Shaping a nanobody to a charged helical surface

A helical surface crowded with charges poses an awkward chemical problem: acids and bases lie side by side, so a binder side chain that attracts one may repel its neighbor, and any charge it buries must be compensated for lost water. The site studied here, on a bacterial coiled coil domain-containing protein, was of this kind, with a few nonpolar residues among the charges. All structures and binding outcomes described are computational predictions, and none came from an assay.

Target sequence: MGPKENMGLKEAYLANREAELKEWDAKILQLEAKAEQAQAQVKIHYYEQLESLRAKQTSVREKLHELKQNSGAAWETLKIGLENAWHDLKGGLTSAAAKFK

Starting nanobody: QVQLQESGGGLVQAGGSLRLSCAASGRISSIRYMGWFRQAPGKEREFVAAVERILGRTYYADSVKGRFTISRDNAKNTVFLQMNSLKPEDTAVYYCAGLRWVLPNGAEYEVDYWGKGTQVTVSS

Co-folded model of the target and the binder:
Amino acid sequence: MGPKENMGLKEAYLANREAELKEWDAKILQLEAKAEQAQAQVKIHYYEQLESLRAKQTSVREKLHELKQNSGAAWETLKIGLENAWHDLKGGLTSAAAKFK
Amino acid sequence: QVQLQESGGGLVQAGGSLRLSCAASGRISSIRYMGWFRQAPGKEREFVAAVERILGRTYYADSVKGRFTISRDNAKNTVFLQMNSLKPEDTAVYYCAGLRWVLPNGAEYEVDYWGKGTQVTVSS
Repeated sequence: MGPKENMGLKEAYLANREAELKEWDAKILQLEAKAEQAQAQVKIHYYEQLESLRAKQTSVREKLHELKQNSGAAWETLKIGLENAWHDLKGGLTSAAAKFK
Repeated sequence: QVQLQESGGGLVQAGGSLRLSCAASGRISSIRYMGWFRQAPGKEREFVAAVERILGRTYYADSVKGRFTISRDNAKNTVFLQMNSLKPEDTAVYYCAGLRWVLPNGAEYEVDYWGKGTQVTVSS
């Protein structure tokens, strides 16, 4: 059983990331809905953007899953990988949102 | 709110095949994946397969890869599970699910909607 403060910090970090992912999931779902209703000639472009976002989303969720399964030094190393994937997804979402206007 | 209706369950001999269907109705745009889970008596419900509603990417549990195929008909908002080379250990109640997300092999997932289930029984 680890110290109460250690468990609290890791769980708070994970909870924040989960909440942010749910927010981003909702935004991506809105982009998917727009793409589904788009005219044929622009739909292919939107699906290409969505495919890129999906890959980034999957990467973030895989790294978050791994982070939940680890502790100690492994946790710290995996956290860096998650944060890198996080920034990549955030940048991708901002870019895609601008293109779907 | 989404309603999921399964069909196609039944009794089949080992080595046989069966095709499950799941029709979705309601606010389908609120789900990203449709898929199948199964639960054998005394066991926990486990992931079987899923397909992205729009982009069509598919995911399978290792235990069914090569034997089961998930497919979709977006015009009818319906997904199918073709189950080939069935084994007695495939016996379970199969549930259609609407998922928010799922990792490869079903390692982790979030399900928003469940169907009522359909029984599949594979006799030896």

Residues are numbered sequentially along each chain, not by an antibody scheme. A script chose the edits, always in the binder, and each variant was built on and compared with the best design so far.

Round 1 introduced I54L/A107V. In CDR2, I54 had rested against target E32, E36 and Y47, while A107 in CDR3 grazed target H65. For this variant, binding probably improved greatly, and both edits were carried forward. L54 kept target E32 and E36 but left Y47, and V107 still only grazed H65. These contacts did not explain so large a gain.

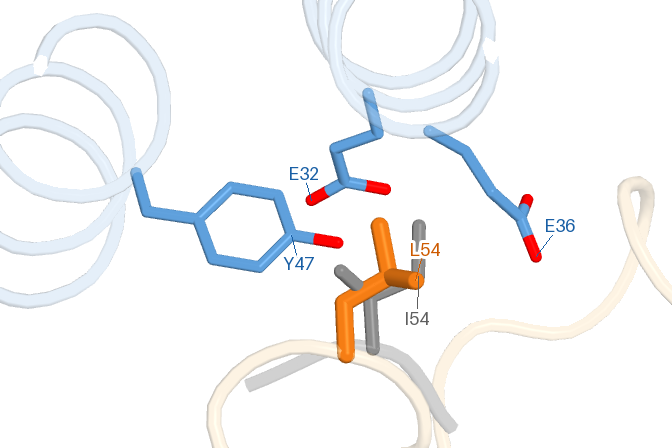
Binder edit I54L beside target E32, E36 and Y47, with the old side chain gray, the new one orange and target residues blue. Throughout, dashed lines are the polar contacts of just the one model drawn; the text counts only contacts that most of the models share.

Round 2 tested R100T/L103Y in CDR3, where R100 formed a salt bridge with target D25 and L103 lay against target R61, E62 and H65. The prediction was severely impaired binding. No reliable placement emerged; threonine may have forfeited a useful charge pair, or tyrosine overfilled the leucine's space.

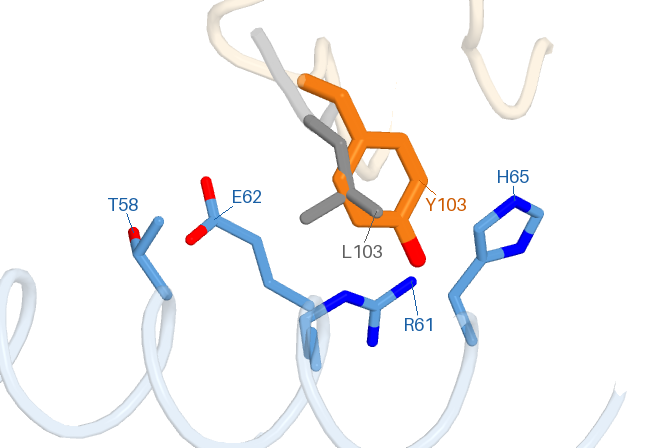
L103Y with target T58, R61, E62 and H65.

Round 3 combined R32D/R100S. Both arginines paired with target D25, and R32, in CDR1, also bridged to target E32 and touched target L29 and the like-charged R54. Predicted association was strongly disfavored. The complex was left uncertain, plausibly because an acidic patch lost its positive partners and faced another acid.

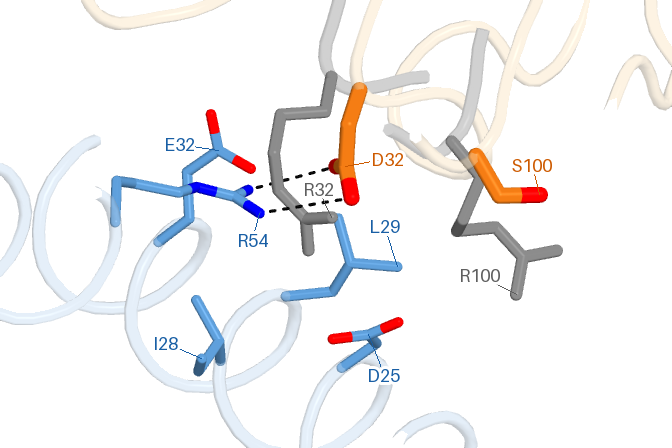
R32D/R100S with target D25, L29, E32 and R54.

Round 4 brought L54R/V107Y, replacing the leucine on target E32 and E36 and the valine near target H65. The variant showed a large computed loss in affinity and no dependable binding geometry. Arginine might seem suited to glutamates, but their nonpolar stems may have been the useful surface; the bulky tyrosine was another possible cause.

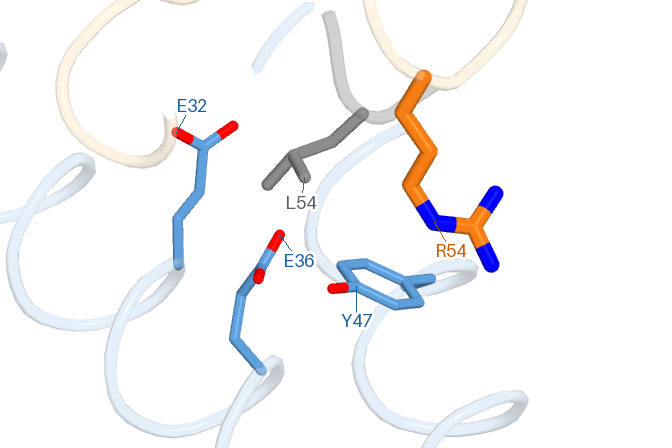
L54R with target E32, E36 and Y47.

Round 5 paired R32D/L54K, at positions that both contacted target E32. After these edits, expected affinity fell sharply, and the binder could not be placed with confidence. Aspartate may have repelled target E32, while lysine put a charge where leucine had supplied nonpolar packing.

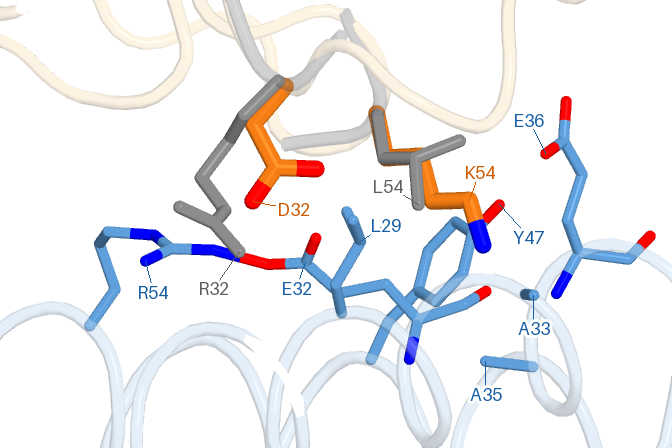
R32D/L54K laid onto the earlier design's pose, with target L29, E32, E36 and R54.

Round 6 tried L54I/V107E, again altering the residues facing target E32, E36 and H65. Binding probably deteriorated greatly. I54 traded target E36 for Y47, E107 hydrogen-bonded to target H65, and binder P104 settled on target T58. Isoleucine's branching may have fitted less well, or the new hydrogen bond may not have repaid the cost of desolvating glutamate.

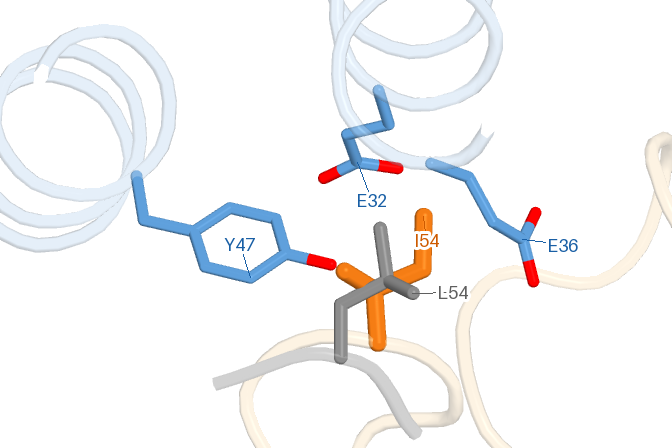
L54I with target E32, E36 and Y47.

Round 7 made L55G/L99R. L55, in CDR2, sat on target Y47 and L50, whereas L99 had no lasting contact with the target. Modelling indicated badly impaired binding, without a trustworthy complex. Glycine presumably left that hydrophobic patch uncovered, although R99 could also have disturbed CDR3.

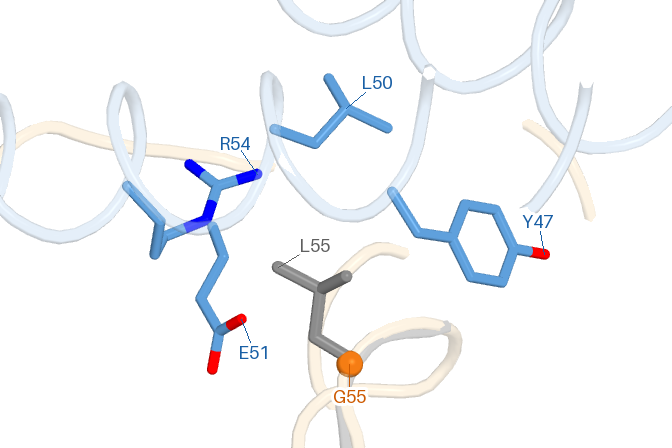
L55G laid onto the earlier design's pose, with target Y47, L50, E51 and R54.

Round 8 applied L54I/L55G to the adjacent leucines covering target E32, E36, Y47 and L50. Association was predicted to be far less favorable. I54 retained only target Y47, and G55 merely brushed target R54. Binder R32 exchanged its salt bridge to target D25 for a hydrogen bond to Q57, and binder R57 paired with target E51. These polar contacts apparently could not replace the lost packing.

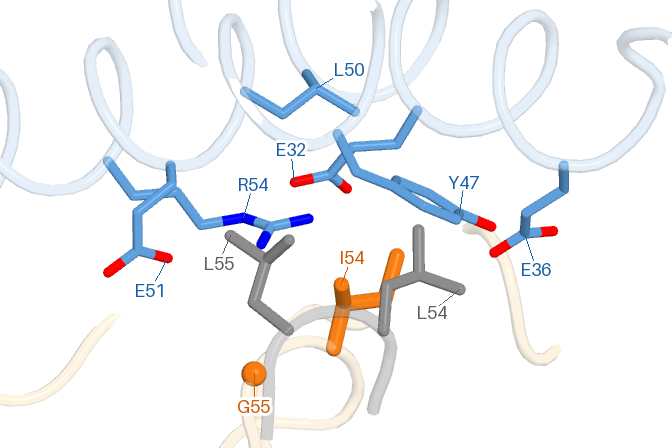
L54I/L55G with target E32, E36, Y47, L50, E51 and R54.

Round 9 examined S29R/E52D. S29, in CDR1, lightly touched target L29 and E36, and E52, in CDR2, formed a salt bridge with target R54. The computed result was a large loss in affinity, with the binder's position unresolved. Arginine may have crowded the interface, or the shorter aspartate fallen short of its partner.

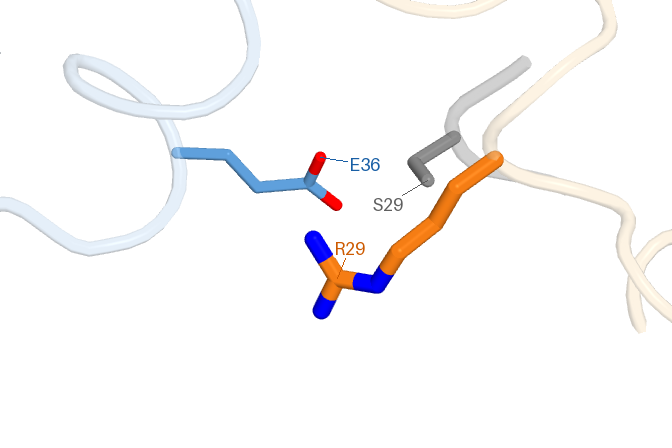
S29R with target E36.

Round 10 introduced L55I/P104G. L55 covered target Y47 and L50, and P104, in CDR3, skimmed target T58 and E62. Afterwards the binder was expected to have much lower affinity, and no convincing complex formed. Isoleucine changed the shape of the hydrophobic contact, and glycine may have loosened a loop that proline had restrained.

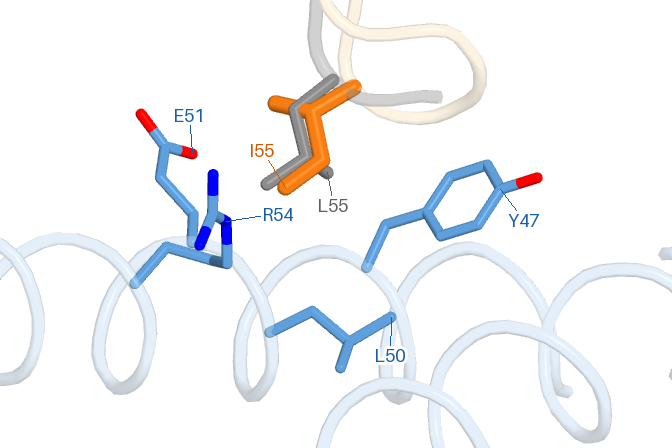
L55I with target Y47, L50, E51 and R54.

Round 11 tested S29V/P104Q, at positions with only light contact, to target L29 and E36 and to T58 and E62 respectively. Binding probably weakened greatly, and the placement was again unreliable. The old contacts offered little explanation, though a second failure without P104 was consistent with a role in loop shape.

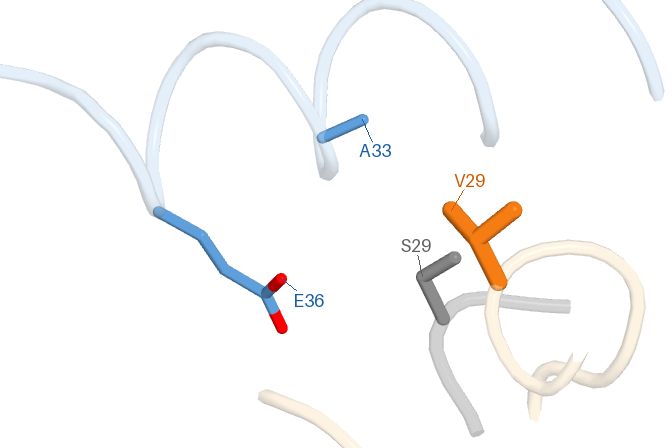
S29V with target A33 and E36.

Round 12 made the single edit R32S. The arginine had bridged to target D25 and E32 and leaned on target L29 and the positively charged R54. The prediction was improved binding, and the edit was kept. S32 hydrogen-bonded to target E32 and R54. Binder Y33, R100 and P104 gained packing on target R54, L29 and T58 respectively, while binder E52 lost its salt bridge. A small, neutral hydroxyl probably suited a position between opposite charges, relieving repulsion and letting neighbors approach.

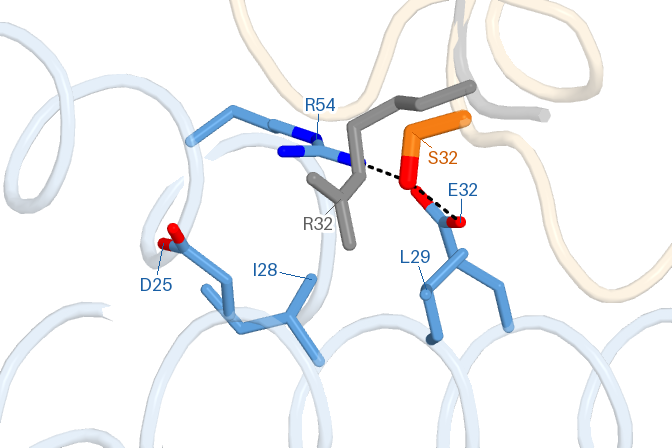
R32S with target D25, L29, E32 and R54.

Round 13 combined L54Y/R100H. L54 rested on target E32 and E36, and R100 on target D25 and L29. Predicted association was disfavored relative to the best design so far. Y54 reached additionally to target L29 and A33, and H100 hydrogen-bonded to target D25. However, binder S32 lost its hydrogen bond to target E32, Y33 its packing on target R54, and R53 its salt bridge to target E36, suggesting that the larger ring displaced its neighbors.

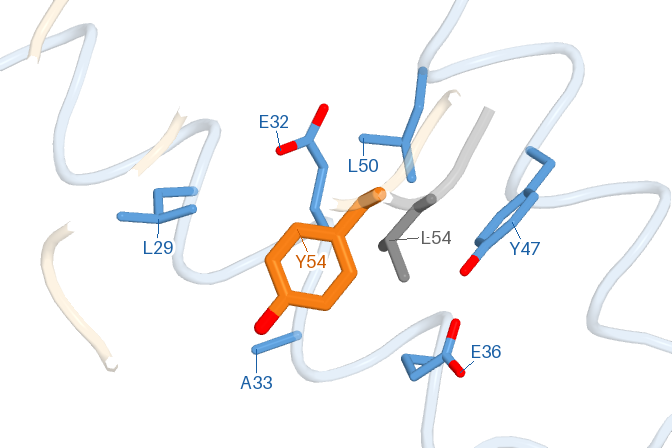
L54Y with target L29, E32, A33 and E36.

Round 14 brought Y33W/E108R. Y33, in CDR1, lay against target R54; E108, in CDR3, hydrogen-bonded to target H65 and paired with K68, though near the acidic E18. The variant showed a large modelled loss in affinity and no well-defined complex. Charge reversal beside target K68 was a plausible cause, but was not tested alone.

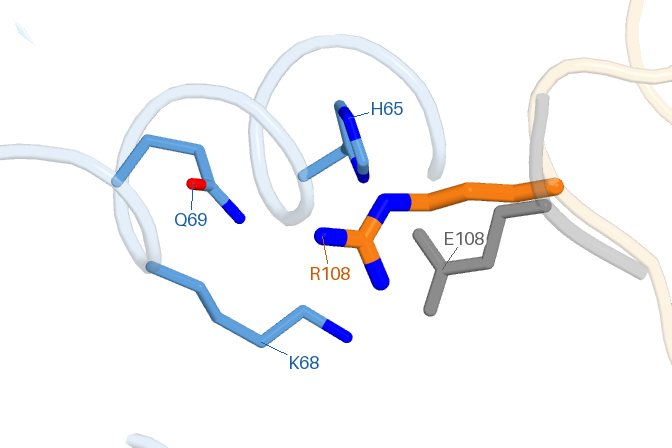
E108R laid onto the earlier design's pose, with target H65, K68 and Q69.

Round 15 tried S32D/L103V. S32 hydrogen-bonded to target E32 and R54, and L103 covered target R61, E62 and H65. Expected affinity dropped steeply, leaving the docking uncertain. Aspartate at this position may again have repelled target E32, and valine may have been too short to fill the leucine's place.

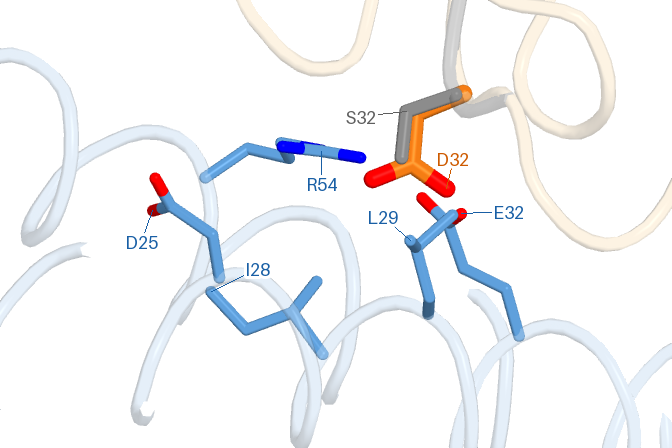
S32D laid onto the earlier design's pose, with target D25, L29, E32 and R54.

Round 16 paired Y33W/E52H. Y33 lay on target R54, which E52 now scarcely reached. Binding probably improved, and both edits were retained. W33 stayed on target R54 and H52 hydrogen-bonded to target E32. Binder S32 released target R54, but binder Y59 hydrogen-bonded to it and binder R57 packed against it despite their like charges. A broad indole suits arginine, and histidine may have been a better neighbor for target E32 than an acid. Neither edit could be credited alone, but tryptophan's acceptance here pointed toward E108R as the problem in round 14.

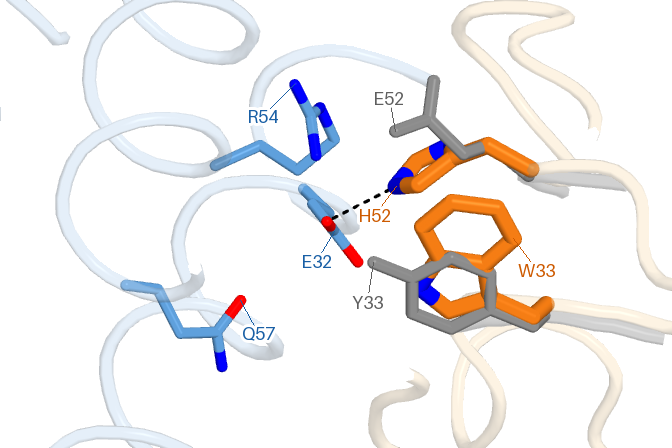
Y33W/E52H with target E32, R54 and Q57.

Round 17 examined S32Q/L55F. S32 hydrogen-bonded to target E32, and L55 nestled among target Y47, L50, E51 and R54. Modelling gave severely impaired binding and no credible arrangement. Both replacements were larger, and either may have overfilled its space.

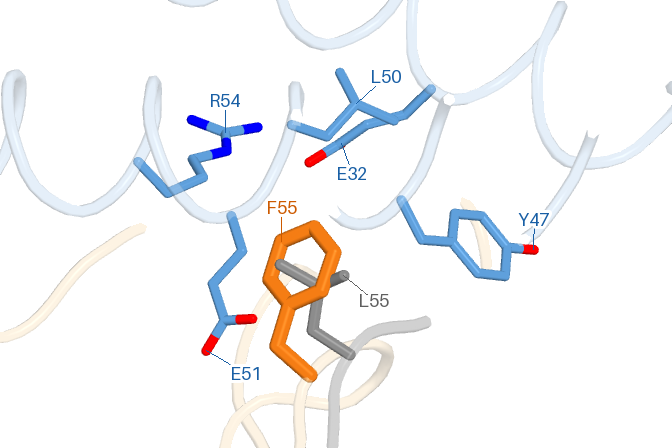
L55F with target Y47, L50, E51 and R54.

Round 18 introduced R57E/V107S. R57, in CDR2, paired with target E51 while lying against target R54, and V107 grazed target H65. Predicted association was on par with the best design so far, so neither edit was kept. E57 bridged to target R54 instead, S107 still grazed H65, and binder P104 lost its packing on target T58. Exchanging one salt bridge for another may have roughly balanced out.

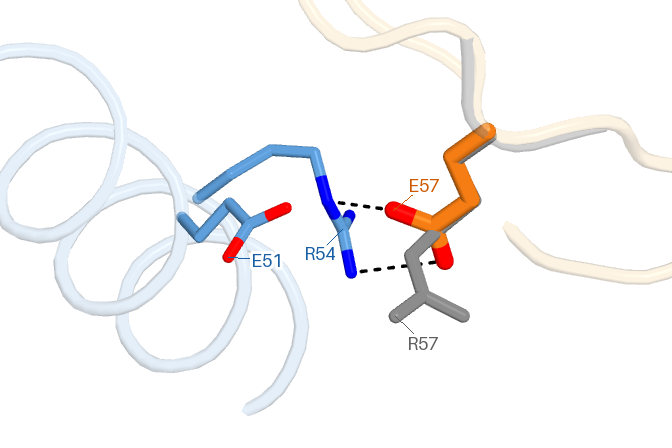
R57E with target E51 and R54.

The best design overall came from round 16 and carried R32S/Y33W/E52H/I54L/A107V. It was predicted to bind far better than the starting nanobody, with a confidently modelled interface.

Final sequence: QVQLQESGGGLVQAGGSLRLSCAASGRISSISWMGWFRQAPGKEREFVAAVHRLLGRTYYADSVKGRFTISRDNAKNTVFLQMNSLKPEDTAVYYCAGLRWVLPNGVEYEVDYWGKGTQVTVSS

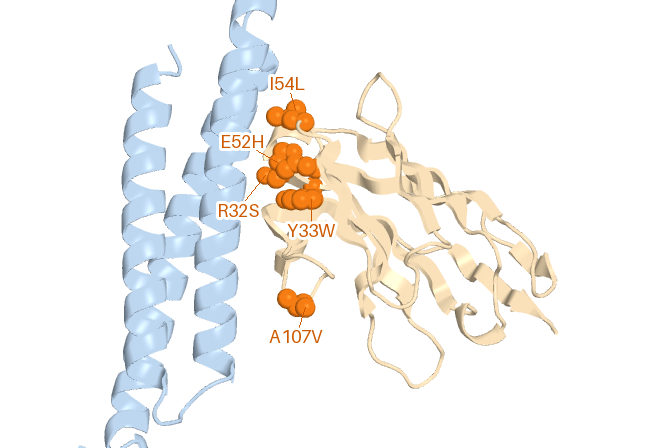
The final complex, with the target pale blue, the binder pale orange and side chains differing from the start as orange spheres.

The predictions favored leucines at binder positions 54 and 55, covering target Y47, L50 and the neighboring charged side chains. Around target E32 and R54 they favored a small hydroxyl at binder 32, an aromatic ring at 33 and histidine at 52. In CDR3, R100 and W101 met target D25, while W101, L103 and P104 covered target T58, R61 and E62. Binder R53, E108 and E110 supplied salt bridges to target E36, K68 and K22, and position 57 appeared to accept either charge.

The predictions argued against aspartate or glutamine at binder 32, positive charge or extra bulk at 54, any tested replacement of L55, L103 or P104, and charge reversal at 108. These warnings all came from paired edits and remain inferences. Overall, this charged target appeared to favor close fit and compact polar groups over additional salt bridges.